Scientist: The target is a CsbD family protein from Chloroflexota: MADHSLRDRIQGDWKQLSGSVHHEWSKLTRDDVGQIKGNVEILAGKIQERYSVTEAEASKQIEQWISTFQAYKAKQTNSDPSSES

The starting antibody Fv, numbered sequentially along each chain, is: VH: DVQLQESGPSLVKPSQTLSLTCSVTGDSESDDDWSWIRKFPGNRLEYMGYVDLDGDADYNPSLKSRISITRDTSKNQYYLDLNSVTTEDTATYYCANGKGEYWGQGTLVTVSA VL: DIVLTQSPATLSVTPGNSVSLSCRASQSVDFALHWYQQKSHESPRLLIKYIDPRESGIPSRFRGRGRGTRFRLSINSVETEDFGMYFCQQFADDEETFGGGTKLEIK

Colleague: None of these binders has been made or assayed, so structures and binding effects alike are predictions.

Scientist: What does light-chain p.Phe91Glu + p.Glu96Asp do in the first trial?

Colleague: It is predicted to be severely damaging. Light-chain Phe91 rests against target Ser20 and His23, while Glu96 only grazes target His22 and His23. Replacing a packed ring with a charge may be costly, but the variant has no reliable docked structure, and neither substitution is isolated.

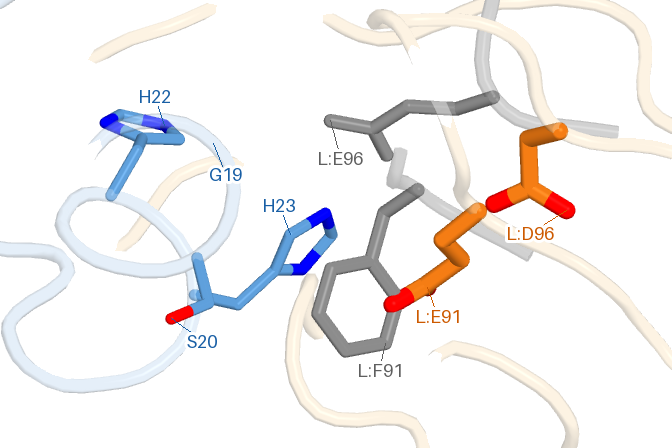
Light-chain p.Phe91Glu + p.Glu96Asp near target Gly19, Ser20, His22 and His23, with old side chains gray, new ones orange and target residues blue. Dashes in these pictures mark polar contacts in a single prediction; the discussion ignores those that don't recur across predictions.

Scientist: And heavy-chain p.Asp52Glu + p.Gly98Ala?

Colleague: This pair is also predicted to be very damaging. Heavy-chain Asp52 touches target Thr29 and hydrogen-bonds to the Arg30 backbone; heavy-chain Gly98 skims target His23 and Ser26. Both replacements add bulk, but with no dependable model of the complex, crowding is only a guess.

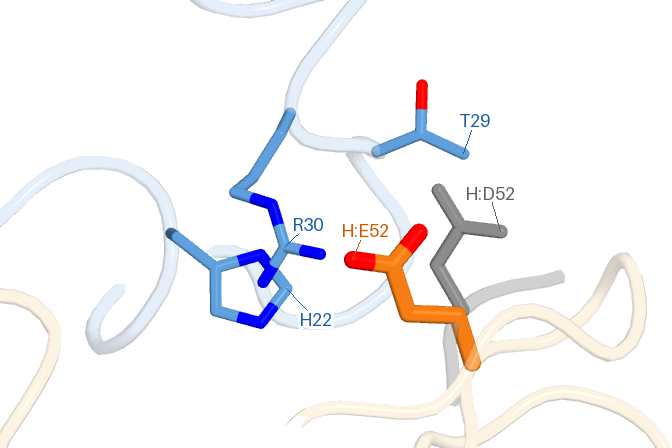
Heavy-chain p.Asp52Glu with target His22, Thr29 and Arg30.

Scientist: What about heavy-chain p.Asp33Tyr?

Colleague: That is predicted to be advantageous, so it enters the parent sequence, the best design so far, on which later trials build. Tyrosine gives up a hydrogen bond to target His22 but still lies against His22 and Ser26, a patch its broad ring may cover better. The binder also shifts, rearranging several light-chain contacts, so the gain may not be purely local.

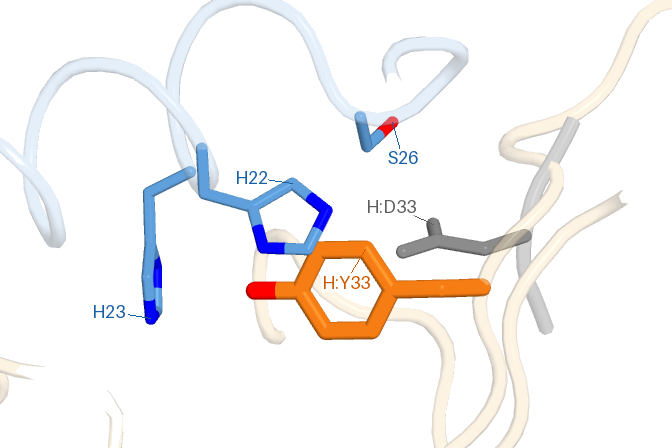
Heavy-chain p.Asp33Tyr with target His22, His23 and Ser26.

Scientist: How does heavy-chain p.Asp54Ser fare?

Colleague: It is predicted to be damaging. Serine keeps the contact with target Thr29 but, being neutral, loses the salt bridge to target Arg50, which probably explains the cost.

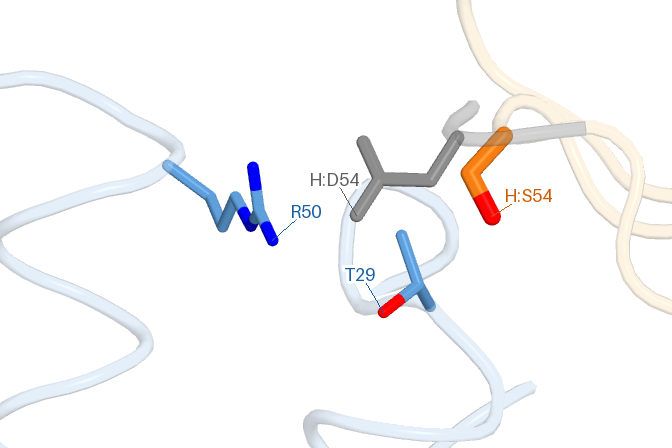
Heavy-chain p.Asp54Ser with target Thr29 and Arg50.

Scientist: What follows from heavy-chain p.Tyr33Glu + light-chain p.Phe31Met?

Colleague: Together they are predicted to be highly damaging. The glutamate hydrogen-bonds to target His22 and the methionine still meets target Phe69 and Tyr72, though light-chain Ala92 leaves target Gln16. These modest changes hardly explain the drop; losing two aromatic surfaces may matter.

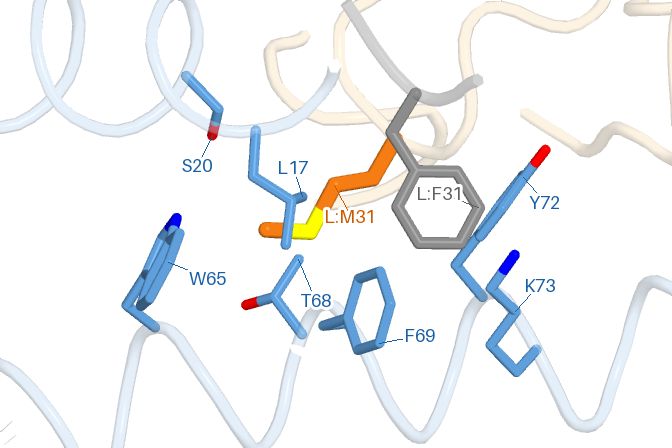
Light-chain p.Phe31Met with target Leu17, Trp65, Phe69 and Tyr72.

Scientist: And light-chain p.Glu96Tyr?

Colleague: The substitution is predicted to be damaging. Glutamate touches and hydrogen-bonds to target His23, whereas tyrosine merely brushes Gly19 and His22. New contacts, including light-chain His34 against target His23, apparently fail to compensate.

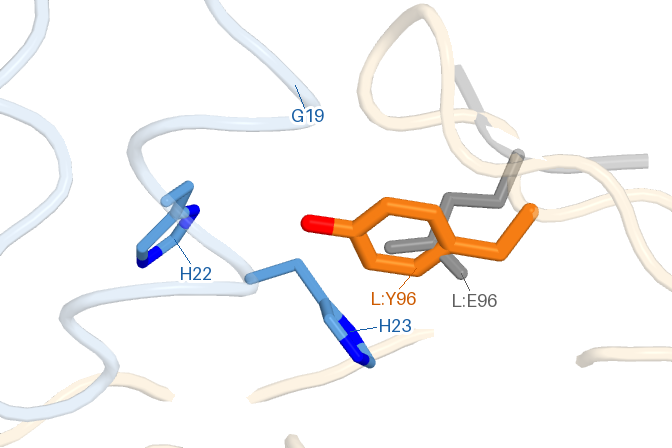
Light-chain p.Glu96Tyr with target Gly19, His22 and His23.

Scientist: What happens with heavy-chain p.Asp32Glu + light-chain p.Pro53Ile?

Colleague: The combination is predicted to be advantageous, and both join the parent sequence. The aspartate scarcely reaches target Ser26; glutamate, one carbon longer, hydrogen-bonds to it and also contacts Lys27. The isoleucine lightly touches target Thr68, where proline has no stable contact, and light-chain His34 gains a hydrogen bond to target His23. Extra reach plausibly helps, but neither substitution can take sole credit.

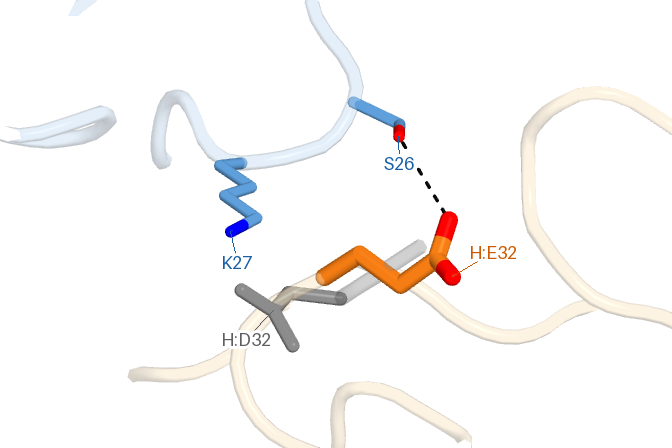
Heavy-chain p.Asp32Glu with target Ser26 and Lys27.

Scientist: How about heavy-chain p.Asp31Glu + light-chain p.Phe31Leu?

Colleague: That pairing is predicted to be damaging. The glutamate gains a salt bridge to target Lys27. The smaller leucine, however, keeps target Thr68, Phe69 and Tyr72 while losing Leu17, Ser20 and Trp65. Poorer coverage of this largely hydrophobic patch may outweigh the bridge, although light-chain His34 also loses target His23.

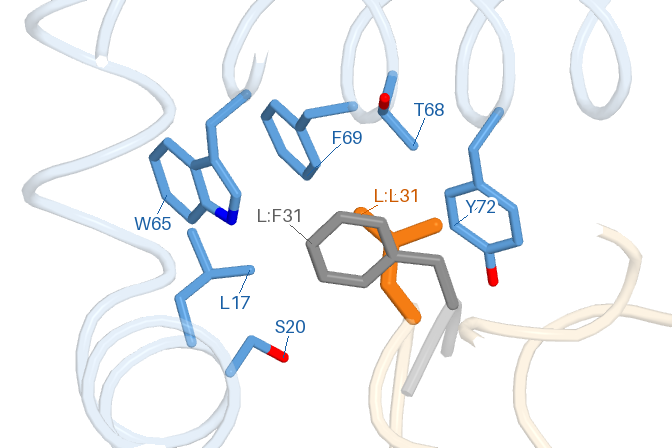
Light-chain p.Phe31Leu with target Leu17, Ser20, Trp65, Thr68, Phe69 and Tyr72.

Scientist: And heavy-chain p.Asp52Gln + light-chain p.Phe91Ile?

Colleague: These are predicted to be advantageous together and pass into the parent sequence. Glutamine preserves the contacts with target Thr29 and the Arg30 backbone, and isoleucine keeps a nonpolar surface against target Ser20 and His23. The benefit may be indirect: heavy-chain Tyr33 now meets target His23 and light-chain Asp94 hydrogen-bonds to target His22, though other packing on Thr29 and Arg30 disappears.

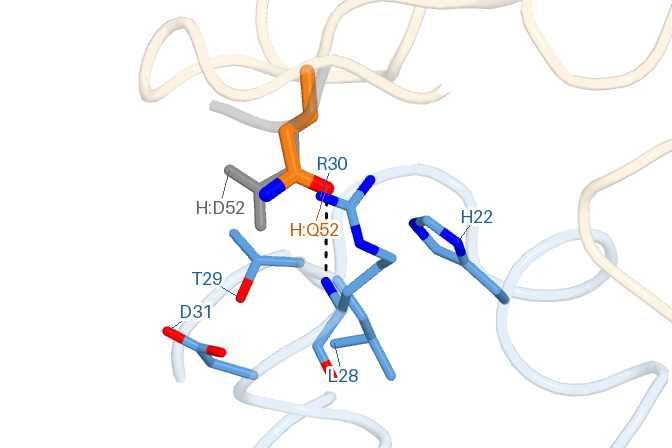
Heavy-chain p.Asp52Gln with target His22, Leu28, Thr29, Arg30 and Asp31.

Scientist: What does heavy-chain p.Tyr33Phe do?

Colleague: It is predicted to be strongly damaging. Phenylalanine retains the contacts with target His22 and Ser26 but neither touches nor hydrogen-bonds to His23. Since only the hydroxyl is removed, that group seems important for engaging this histidine.

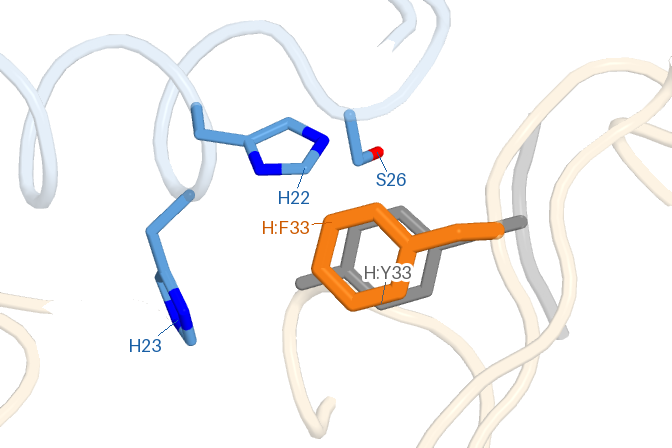
Heavy-chain p.Tyr33Phe with target His22, His23 and Ser26.

Scientist: What of heavy-chain p.Glu29Tyr + p.Lys99Gln?

Colleague: The prediction is that they are damaging. The glutamine keeps lysine's hydrogen bond to the backbone of target Glu24. The tyrosine finds no lasting partner, forfeiting glutamate's packing and salt bridge with target Lys27. That loss is a plausible cause, though the trial does not isolate it.

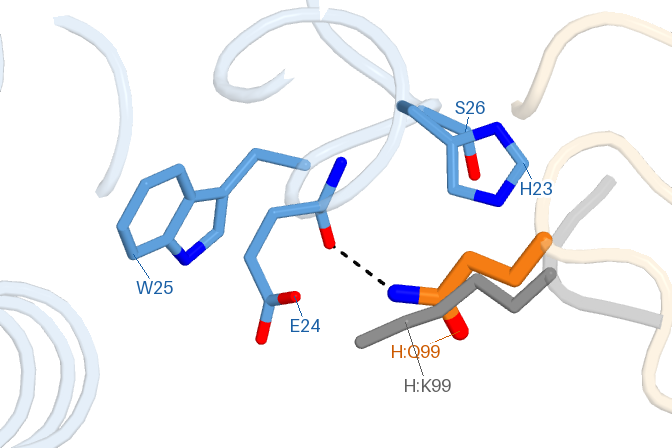
Heavy-chain p.Lys99Gln with target His23, Glu24, Trp25 and Ser26.

Scientist: And heavy-chain p.Asp31Tyr?

Colleague: This one is predicted to be severely damaging. The aspartate lies against target Lys27, where a small acid may fit better than a bulky ring. The variant cannot be placed reliably, so its contacts are unknown.

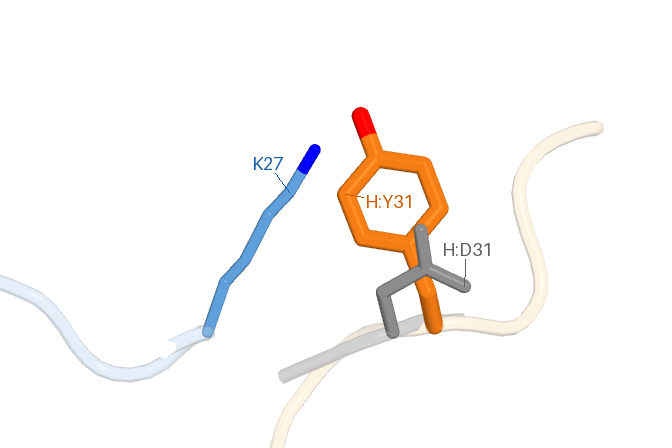
Heavy-chain p.Asp31Tyr, overlaid on the parent sequence's pose, with target Lys27.

Scientist: How does light-chain p.Ile51Ala + p.Ala92Tyr turn out?

Colleague: It is predicted to be very damaging. Light-chain Ile51 leans on target Tyr72, and light-chain Ala92 just reaches target Gly19 and Ser20. Shrinking one could remove packing and enlarging the other could cause a clash, but no trustworthy bound structure emerges to confirm either.

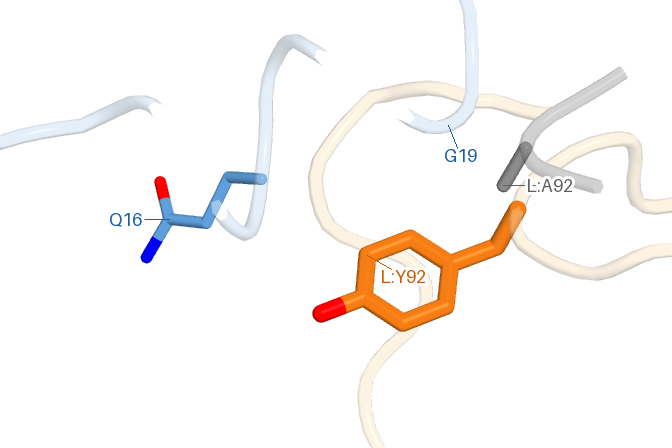
Light-chain p.Ala92Tyr with target Gln16 and Gly19.

Scientist: What about heavy-chain p.Tyr33Arg?

Colleague: Arginine is predicted to be highly damaging. It hydrogen-bonds to target His22 but loses His23 and the backbone bond with Ser26, while heavy-chain Glu29 loses its salt bridge to target Lys27. As with aspartate and glutamate here, bonding to His22 appears to be no substitute for tyrosine's ring and hydroxyl.

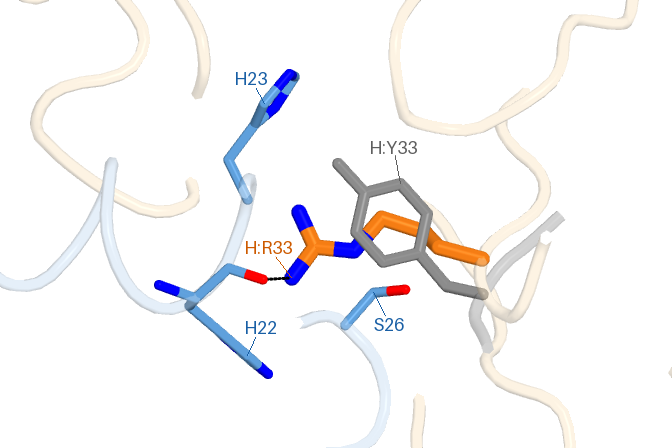
Heavy-chain p.Tyr33Arg with target His22, His23 and Ser26.

Scientist: And light-chain p.Asp30Tyr?

Colleague: It is predicted to be strongly damaging. Tyrosine keeps target Gln16 and Tyr72, adds Leu17 and Phe69, and hydrogen-bonds to Asp13, so local contacts do not explain the result. Distant losses may contribute: heavy-chain Glu32 leaves target Lys27, and heavy-chain Tyr50 loses its hydrogen bond to target Arg30.

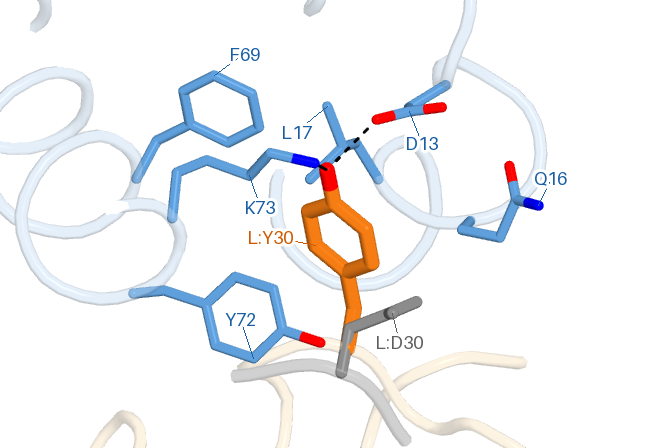
Light-chain p.Asp30Tyr with target Asp13, Gln16, Leu17, Phe69 and Tyr72.

Scientist: Which design comes out best overall?

Colleague: The one carrying heavy-chain p.Asp32Glu + p.Asp33Tyr + p.Asp52Gln and light-chain p.Pro53Ile + p.Phe91Ile. It is predicted to be far better than the start, with a confidently modelled interface.

Its sequence is: VH: DVQLQESGPSLVKPSQTLSLTCSVTGDSESDEYWSWIRKFPGNRLEYMGYVQLDGDADYNPSLKSRISITRDTSKNQYYLDLNSVTTEDTATYYCANGKGEYWGQGTLVTVSA VL: DIVLTQSPATLSVTPGNSVSLSCRASQSVDFALHWYQQKSHESPRLLIKYIDIRESGIPSRFRGRGRGTRFRLSINSVETEDFGMYFCQQIADDEETFGGGTKLEIK

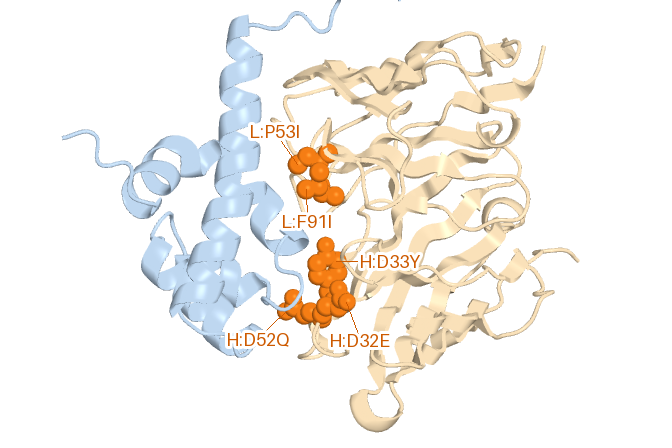
The final complex, with the target pale blue, the binder pale orange and side chains that differ from the start as orange spheres.

Scientist: So what does this target want from a binder?

Colleague: The predictions most clearly favor tyrosine at heavy-chain 33, offering both ring and hydroxyl to the patch of target His22, His23 and Ser26. They favor acidic heavy-chain Glu29, Asp31 and Glu32 around target Lys27, aspartate over serine at heavy-chain 54, and polar heavy-chain Gln52 at the backbone of target Arg30.

On the light chain, they favor aromatic Phe31 against target Leu17, Trp65, Phe69 and Tyr72, and nonpolar Ile91 against target Ser20 and His23. Support for these two, as for heavy-chain 29, 32 and 52, comes only from paired substitutions.

They argue against replacing heavy-chain Tyr33, even with phenylalanine, and against exchanging the acids at heavy-chain 31 or light-chain 30 and 96 for tyrosine, even where the ring adds contacts.